The target is DNA polymerase III subunit chi from Comamonadaceae: MTEVAFHFNVPDRLAYTCRLVRKAYAAGGRTVVVAPAAQLHALDGALWTFSALDFIPHCLASASADTVARTPVVLSTDALTALPPGQAPAQILVHLGDAVPQGFEQYQRLIELVGTAEDDRAHARQRWRHYAERGYQIKRHDVAAKE

The starting binder is a nanobody, numbered sequentially along its chain: QVQLQESGGGLVQAGGSLRLSCAASGGTSSIKFMAWFRQAPGKAREFAAGIAWKGGFTDYEDSVKGRFTISRDNAKNTMYLQMNSLKPEDTAVYYCAALKKPGFRSWLTADSYDYWGKGTQVTVSS

Predicted structure:
Amino acid sequence: MTEVAFHFNVPDRLAYTCRLVRKAYAAGGRTVVVAPAAQLHALDGALWTFSALDFIPHCLASASADTVARTPVVLSTDALTALPPGQAPAQILVHLGDAVPQGFEQYQRLIELVGTAEDDRAHARQRWRHYAERGYQIKRHDVAAKE
Amino acid sequence: QVQLQESGGGLVQAGGSLRLSCAASGGTSSIKFMAWFRQAPGKAREFAAGIAWKGGFTDYEDSVKGRFTISRDNAKNTMYLQMNSLKPEDTAVYYCAALKKPGFRSWLTADSYDYWGKGTQVTVSS
Repeated sequence: MTEVAFHFNVPDRLAYTCRLVRKAYAAGGRTVVVAPAAQLHALDGALWTFSALDFIPHCLASASADTVARTPVVLSTDALTALPPGQAPAQILVHLGDAVPQGFEQYQRLIELVGTAEDDRAHARQRWRHYAERGYQIKRHDVAAKE
Repeated sequence: QVQLQESGGGLVQAGGSLRLSCAASGGTSSIKFMAWFRQAPGKAREFAAGIAWKGGFTDYEDSVKGRFTISRDNAKNTMYLQMNSLKPEDTAVYYCAALKKPGFRSWLTADSYDYWGKGTQVTVSS
């Protein structure tokens, strides 16, 4: 059963995603990041530049199947079709979108990111309800409380 | 102003080995990834092997996997390509390339690379 976690009060979801992806990559995990198309373009650029010394190999899910197969971090608009059939599954799904990501059940861990804007919080409450109604045990992580 | 200088090319018989070197100088502290591209006669310049300047990530084109080994020595700012079991189809000009800010393209695309060497000829005879 997929482990569901909400990271909320995230002031900069793109920067936070870069740190999560770096941690997952350093641990040897394969990660899919799902976000709206406009945010994927910004995230692609941010992953190349957010640290002067780090290189995090990533590609868009629209790349060739061979490129996706060689890439530990895949950026997609869709969790179901992010990886071509027959490839090794990703362990971690990081989600920045508003609606429940179709196909999240195929991942070992789902990380839901919630910004500080009220619209983000409202959409996140709907996603939380969806998981709770289906019996997922949801872990909470308040990003602001860490500091 | 990163400058790249290749060496180690030459003529070798099929089945032989060569070791290419690429020495980097200038503003090298911001290099994120280095690669070898090769251009066979009448063909486009294509990715052969690459290495992250920090960490353990390497990547190889399928036709060279198991025969070529990329490595680096950060103290010397030098990347190496050990080429074993060479075949006539490996004949090409080999270019060293350095990537600082790839933009929105992958490390597999030549257009992502900011700096290029002049190339070194590798010729593999039958």

Every effect on binding described here, like every structure, is predicted by computation rather than measured.

Round 1. With the starting design as the reference, what does Phe33→Leu/Phe57→Glu, in the binder's CDR1 and CDR2, do?

Result: The variant is a poorer predicted binder and is dropped. Both original rings rest against target Phe55, and binder Phe57 also meets target Pro57. The variant cannot be placed reliably, so its contacts are unknown. A smaller side chain and a charged one plausibly suit this nonpolar patch less well, though their effects cannot be separated.

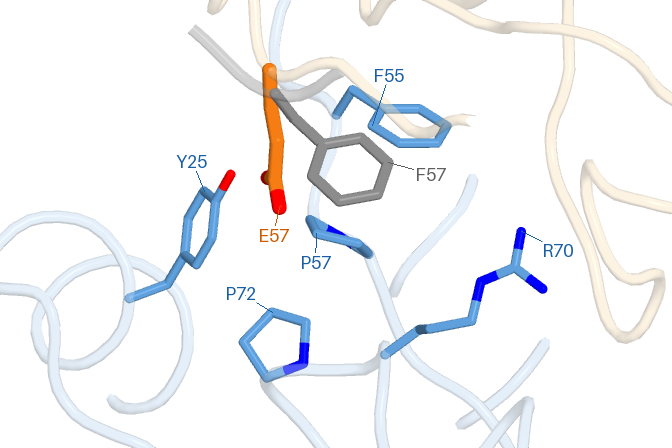
Phe57→Glu, overlaid on the earlier pose near target Phe55, Pro57 and Arg70, with the old side chain gray, the new one orange and target residues blue. These views use one predicted model apiece and draw its polar contacts as dashes; the text goes by what most predictions agree on, which may be fewer bonds.

Round 2. How does Phe104→Tyr, in CDR3, fare?

Result: The prediction is essentially unchanged, and the reference stays. Binder Phe104 lies against target His41, Asp44 and Gly45, whereas tyrosine only grazes target Asp44 and Trp48. Elsewhere, binder Glu61 gains a salt bridge to target Arg70, which may offset the lost packing.

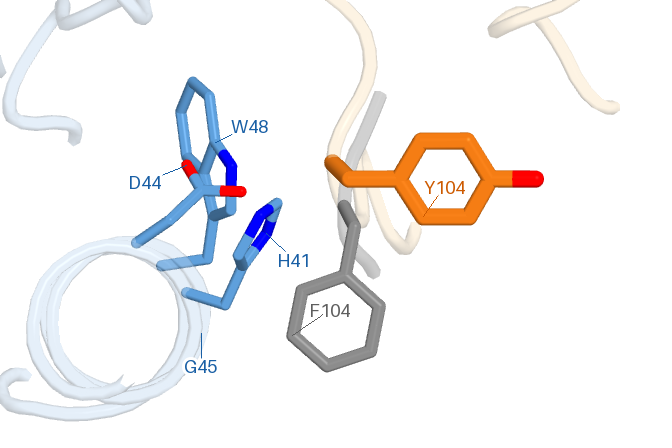
Phe104→Tyr beside target His41, Asp44, Gly45 and Trp48.

Round 3. What follows from Ser29→Leu/Pro102→Phe, in CDR1 and CDR3?

Result: This pair comes out behind in the prediction and is not kept. In the reference, binder Ser29 has no stable contact, while Pro102 sits against target Trp48. No dependable pose emerges for the variant. A bulky ring may fit badly beside Trp48, but the leucine could also contribute.

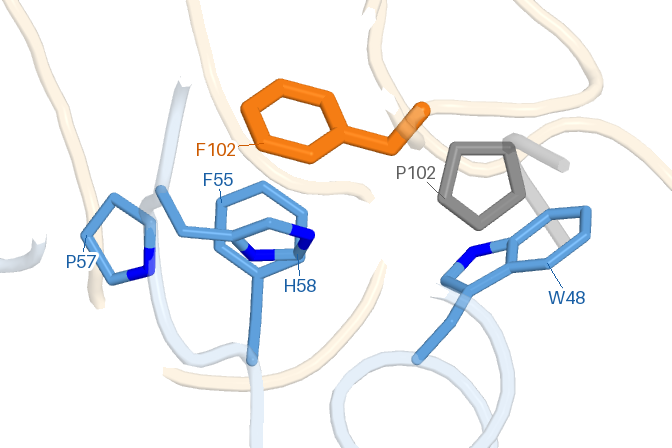
Pro102→Phe with target Trp48, Phe55, Pro57 and His58.

Round 4. What is the effect of Ala52→Gly, in CDR2?

Result: It is a predicted loss, so the reference stands. Binder Ala52 touches target Phe55, and the glycine variant has no trustworthy pose. Glycine removes a methyl group and frees the backbone, which may unsettle CDR2.

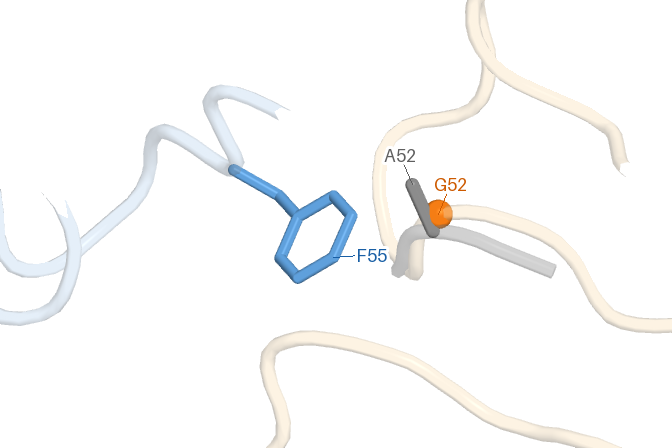
Binder Ala52→Gly next to target Phe55.

Round 5. How does Lys54→Arg/Phe104→Gly, in CDR2 and CDR3, compare with the reference?

Result: The variant is a better predicted binder and becomes the reference. Binder Arg54 settles against Leu53 in a target loop, which lysine only brushed. Binder Gly104 gives up the ring's packing on target His41, Asp44 and Gly45, keeping faint contact with Asp44 and Trp48, and the backbone of binder Gly103 loses its hydrogen bond to Trp48. The ring at 104 thus seems dispensable, although either mutation could supply the gain.

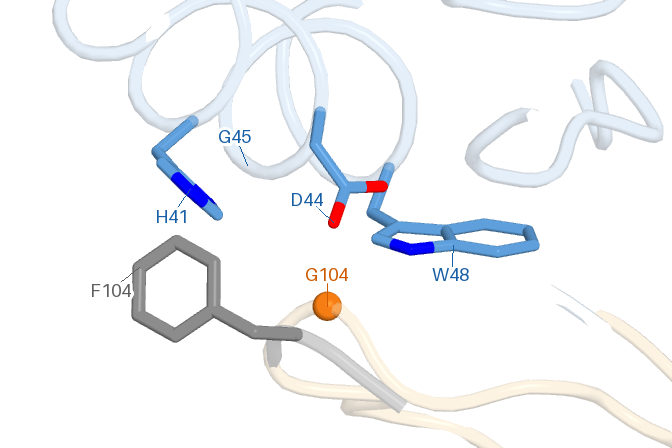
Phe104→Gly beside target His41, Asp44, Gly45 and Trp48.

Round 6. What happens with Thr58→Arg/Pro102→Ala/Ser106→His, across CDR2 and CDR3?

Result: The trio comes out ahead in the prediction and is carried forward. Binder Ser106 had no lasting contact, but histidine reaches target Cys59 and Thr67 and hydrogen-bonds to Thr71. Binder position 58 makes no steady contact before or after, and Ala102 meets target Trp48 as proline did.

Elsewhere, binder Lys32 trades hydrogen bonds to the backbone of target Trp48 and Ser51 for packing against Trp48, joined by binder Leu99. Binder Gly55 gains a backbone hydrogen bond with target Leu53, and binder Asp62 no longer lies near the like-charged target Asp66. Histidine, able both to pack and to hydrogen-bond, is a plausible source of the gain, but it is not tested alone.

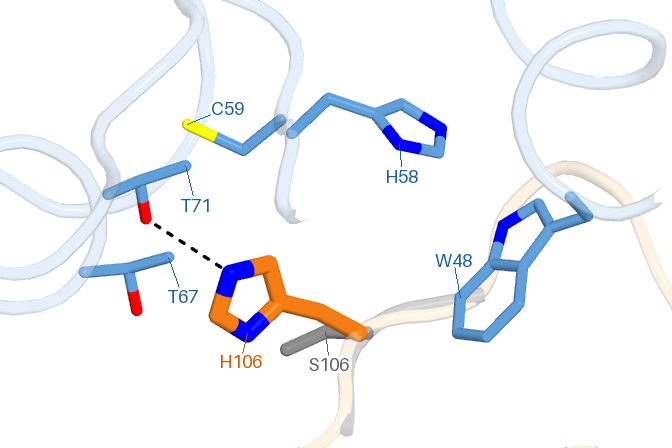
Ser106→His among target Trp48, His58, Cys59, Thr67 and Thr71.

Round 7. What does Trp107→Phe, in CDR3, change?

Result: By the model, this variant is more likely to bind, and it becomes the reference. The smaller ring keeps tryptophan's contacts with target Phe55 and Pro57, loses Thr71, and the pose shifts. Binder Lys32 leaves target Trp48 for Phe55 and hydrogen-bonds to the backbone of target Ala52, while binder Phe57 picks up target Tyr25. Binder Ala52 parts from target Phe55, and binder Gly55 loses its bond to target Leu53. The gain belongs to this single mutation, perhaps because a compact ring lets the neighboring loops seat better.

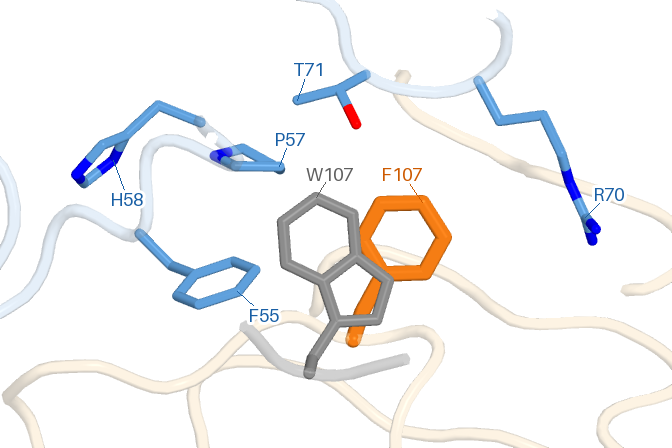
Trp107→Phe with target Phe55, Pro57, His58, Arg70 and Thr71.

Round 8. How does Ser29→Arg/Lys32→Phe, both in CDR1, fare?

Result: The predicted loss is large, and both mutations are discarded. Binder Ser29 skims target Leu53, while arginine finds no steady partner. Binder Phe32 lies against target Ala52, Leu53 and Phe55 but lacks lysine's hydrogen bond to the target backbone, and binder Leu99 loses contact with Phe55. Added nonpolar contact may be a poor substitute for that polar bond, though Arg29 could share the blame.

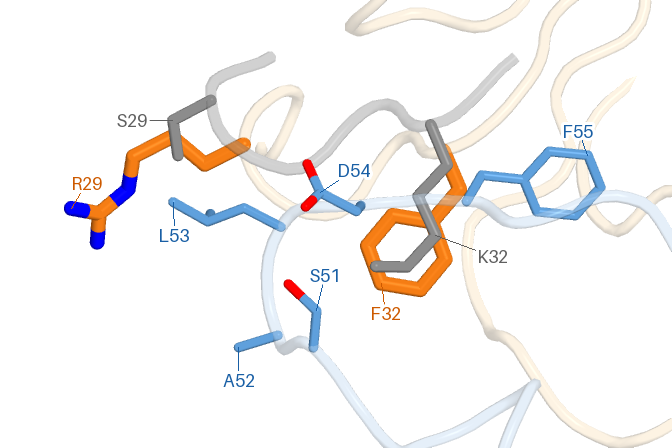
Ser29→Arg/Lys32→Phe along target Ser51, Ala52, Leu53, Asp54 and Phe55.

Round 9. What comes of Ser29→Asp/Lys32→Asn/Asp59→His, in CDR1 and CDR2?

Result: This is a far poorer predicted binder, leaving the reference in place. No reliable pose is found, so only the old contacts offer clues. Binder Ser29 lightly touches target Leu53, binder Lys32 engages target Ala52 and Phe55, and binder Asp59 forms a salt bridge with target Arg70. Asparagine may be too short to replace lysine, and histidine lacks the negative charge that complements Arg70.

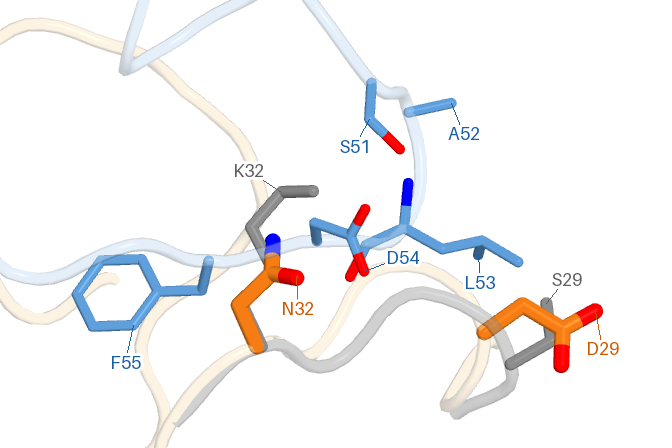
Ser29→Asp/Lys32→Asn, overlaid on the earlier pose, with target residues Ser51 through Phe55.

Round 10. Where does Arg58→Thr/Ala102→Pro/Gly104→Leu, in CDR2 and CDR3, leave the design?

Result: It is about level in the prediction, and the reference is retained. Binder position 58 still has no stable partner, and either residue at 102 meets target Trp48. Binder Leu104 leans on target Asp44, where glycine only grazed Trp48. Binder Gly103 regains its backbone hydrogen bond to Trp48, and binder Arg105 and Leu99 pack there too, the latter leaving target Phe55. These extra contacts bring no clear predicted gain.

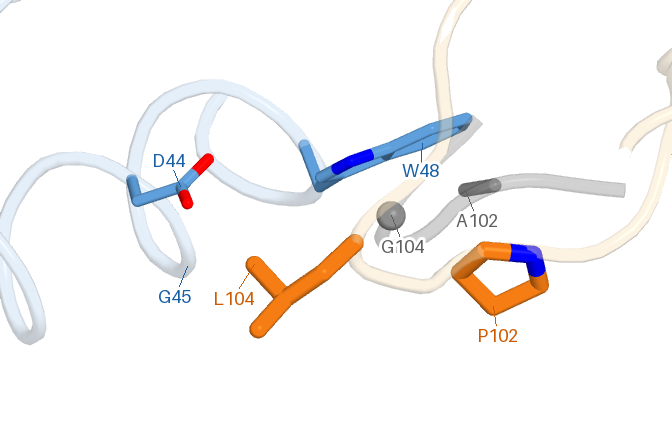
Ala102→Pro/Gly104→Leu near target Asp44, Gly45 and Trp48.

Round 11. What is the effect of Leu99→Ile/Ala110→Pro, both in CDR3?

Result: A predicted gain makes this the new reference. Binder Ile99 rests on target Phe55 just as leucine did, and position 110 has no steady contact in either form, so the contacts do not explain the outcome. Branched isoleucine and cyclic proline both restrict the backbone and might steady CDR3.

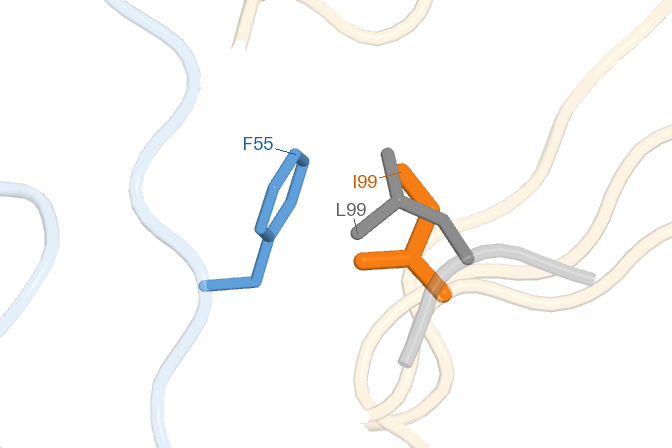
Leu99→Ile beside target Phe55.

Round 12. How does Asp59→Asn/Arg105→Glu, in CDR2 and CDR3, compare?

Result: It falls far behind in the prediction and is set aside. Binder Asn59 still lies against target Arg70 and hydrogen-bonds to its side chain and backbone, and binder Tyr60 adds a backbone hydrogen bond to it, but Asp59's salt bridge is gone. Binder Arg105 only brushed target Trp48 and Phe55, and glutamate brushes Trp48 alone. Neutral hydrogen bonds may not replace the charge pair, though the charge reversal at 105 could also matter.

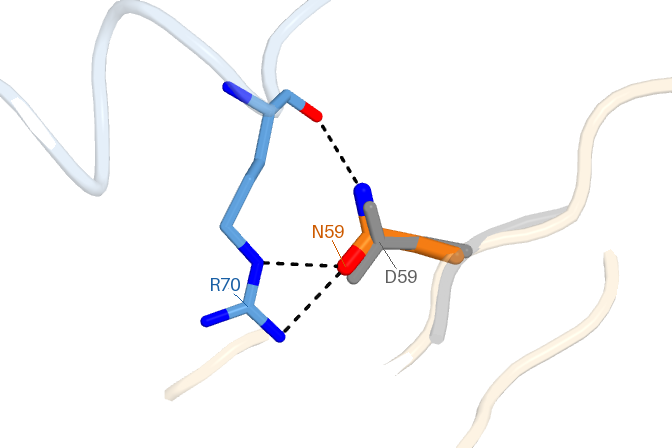
Asp59→Asn facing target Arg70.

Round 13. What happens with Arg54→Lys/Gly104→Phe/Pro110→Ala, in CDR2 and CDR3?

Result: The model rates this variant much less likely to bind, so the reference holds. Either residue at binder position 54 makes only glancing contact with target Leu53, and position 110 remains without a partner. Binder Gly104, whose backbone now hydrogen-bonds to target Trp48, gives way to a ring lying on target Asp44, Gly45 and Trp48, and binder Gly103 makes the hydrogen bond instead. The contacts hardly account for so large a loss; removing glycine and proline may change the shape CDR3 prefers.

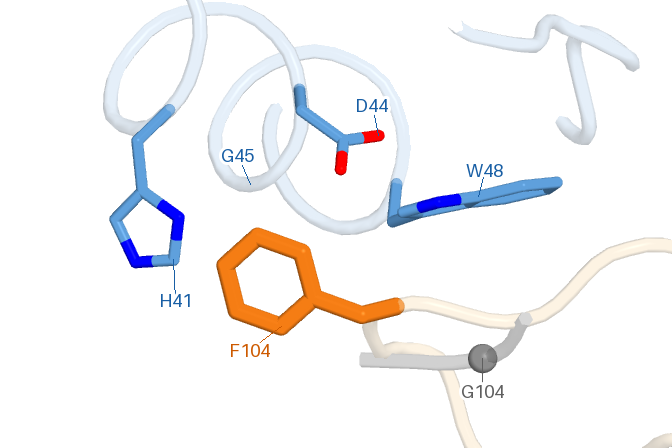
Gly104→Phe, with the old binder overlaid on the new pose, near target His41, Asp44, Gly45 and Trp48.

Round 14. What does Ile99→Leu/Gly104→Glu, both in CDR3, do?

Result: The pair yields a poorer predicted binder and is not adopted. Binder position 99 keeps its contact with target Phe55. Binder Glu104 loses glycine's backbone hydrogen bond to target Trp48 and brings a negative charge close to target Asp44. Repulsion is a reasonable explanation, possibly compounded by the loss of isoleucine.

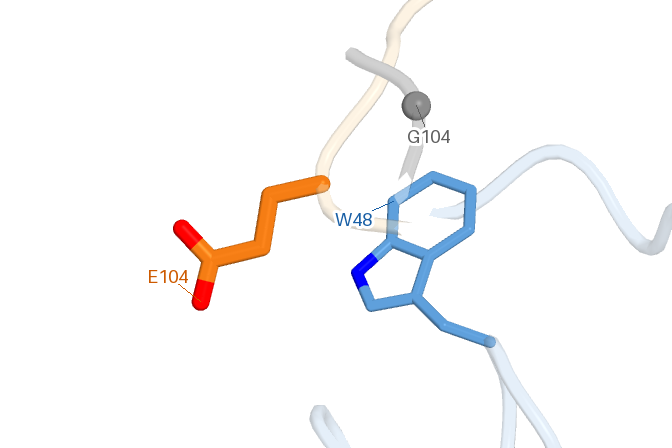
Gly104→Glu, with the old binder overlaid on the new pose, beside target Trp48.

Round 15. What follows from Ser29→His/Asp59→Asn/Leu108→Val, one mutation in each CDR?

Result: A large predicted loss leaves the reference unchanged. Binder His29, like serine, just grazes target Leu53. Binder Asn59 keeps its packing on target Arg70 but exchanges the salt bridge for a hydrogen bond. Binder Leu108 covered target Thr67 and Arg70, whereas the shorter valine scarcely reaches Arg70. In the binder's framework, Tyr60 gains a backbone hydrogen bond to Arg70, Glu61 loses its salt bridge to it, and Asp62 approaches the like-charged target Asp66. Together with round 12, this suggests that Arg70 needs an acidic partner, although Asp59→Asn is not isolated in either.

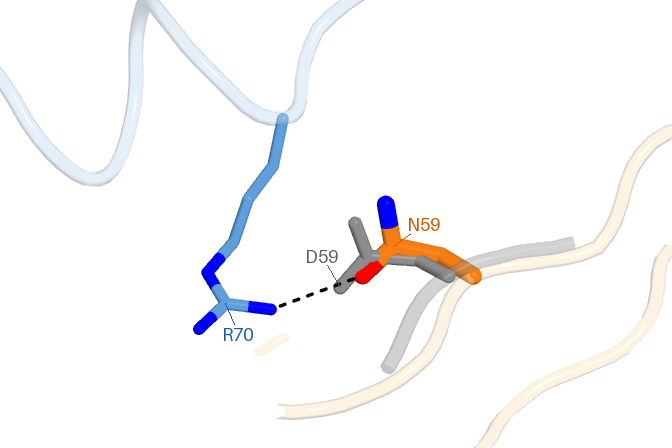
Asp59→Asn next to target Arg70.

Round 16. How does Ala52→Gly, in CDR2, fare on the present reference?

Result: The variant comes out behind in the prediction, and alanine stays. Binder Ala52 now only skims target Tyr25, and glycine has no stable contact. Since the mutation loses here and in round 4, where alanine has a different neighbor, the methyl group may matter more for the shape of CDR2 than for any particular contact.

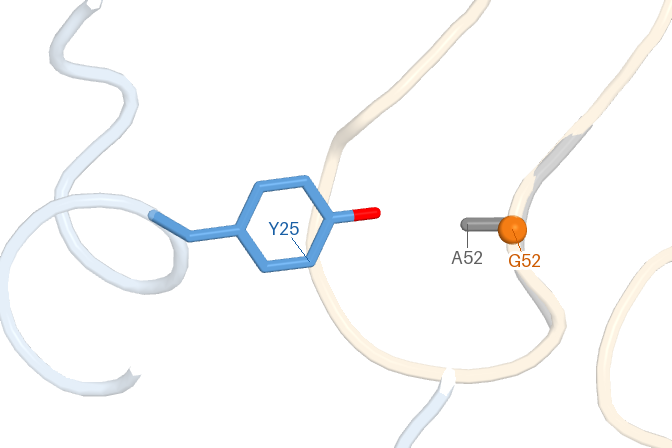
Binder Ala52→Gly near target Tyr25.

The best design overall is the reference from round 11, carrying Lys54→Arg/Thr58→Arg/Leu99→Ile/Pro102→Ala/Phe104→Gly/Ser106→His/Trp107→Phe/Ala110→Pro. It is a far better predicted binder than the start, and its interface is modelled with moderate confidence.

Its sequence is: QVQLQESGGGLVQAGGSLRLSCAASGGTSSIKFMAWFRQAPGKAREFAAGIAWRGGFRDYEDSVKGRFTISRDNAKNTMYLQMNSLKPEDTAVYYCAAIKKAGGRHFLTPDSYDYWGKGTQVTVSS

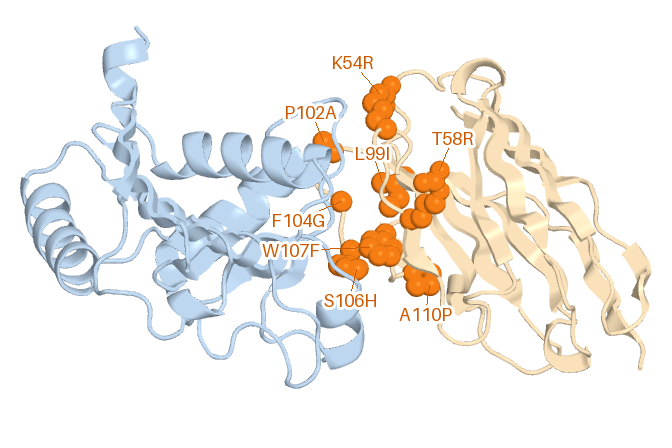
The whole final complex, with the target pale blue, the binder pale orange and the side chains that differ from the start as orange spheres.

Against this target, the predictions favor nonpolar cover for the loop bearing Phe55 and Pro57. Binder Lys32, Phe33, Ile99 and Phe107 gather around target Phe55, while binder Phe57 spans target Tyr25, Pro57 and Pro72. Phenylalanine in place of tryptophan at binder position 107 is the one gain traced to a single mutation. At target Arg70 and its neighbors, the predictions favor acids at binder positions 59 and 61 for salt bridges, leucine at 108 for packing, and histidine at 106 to reach target Thr67 and hydrogen-bond to Thr71. Beside target Trp48, a backbone hydrogen bond from binder Gly104 appears sufficient, and larger side chains there show no advantage. Binder Ala52, and perhaps Pro110, seem worth keeping for loop shape.

The predictions disfavor glycine at binder position 52. On the weaker evidence of combined mutations, they also argue against removing the binder's charge at 59, replacing its Lys32, giving up its rings at 33 and 57, shortening its Leu108, or putting an acid at 104 next to target Asp44.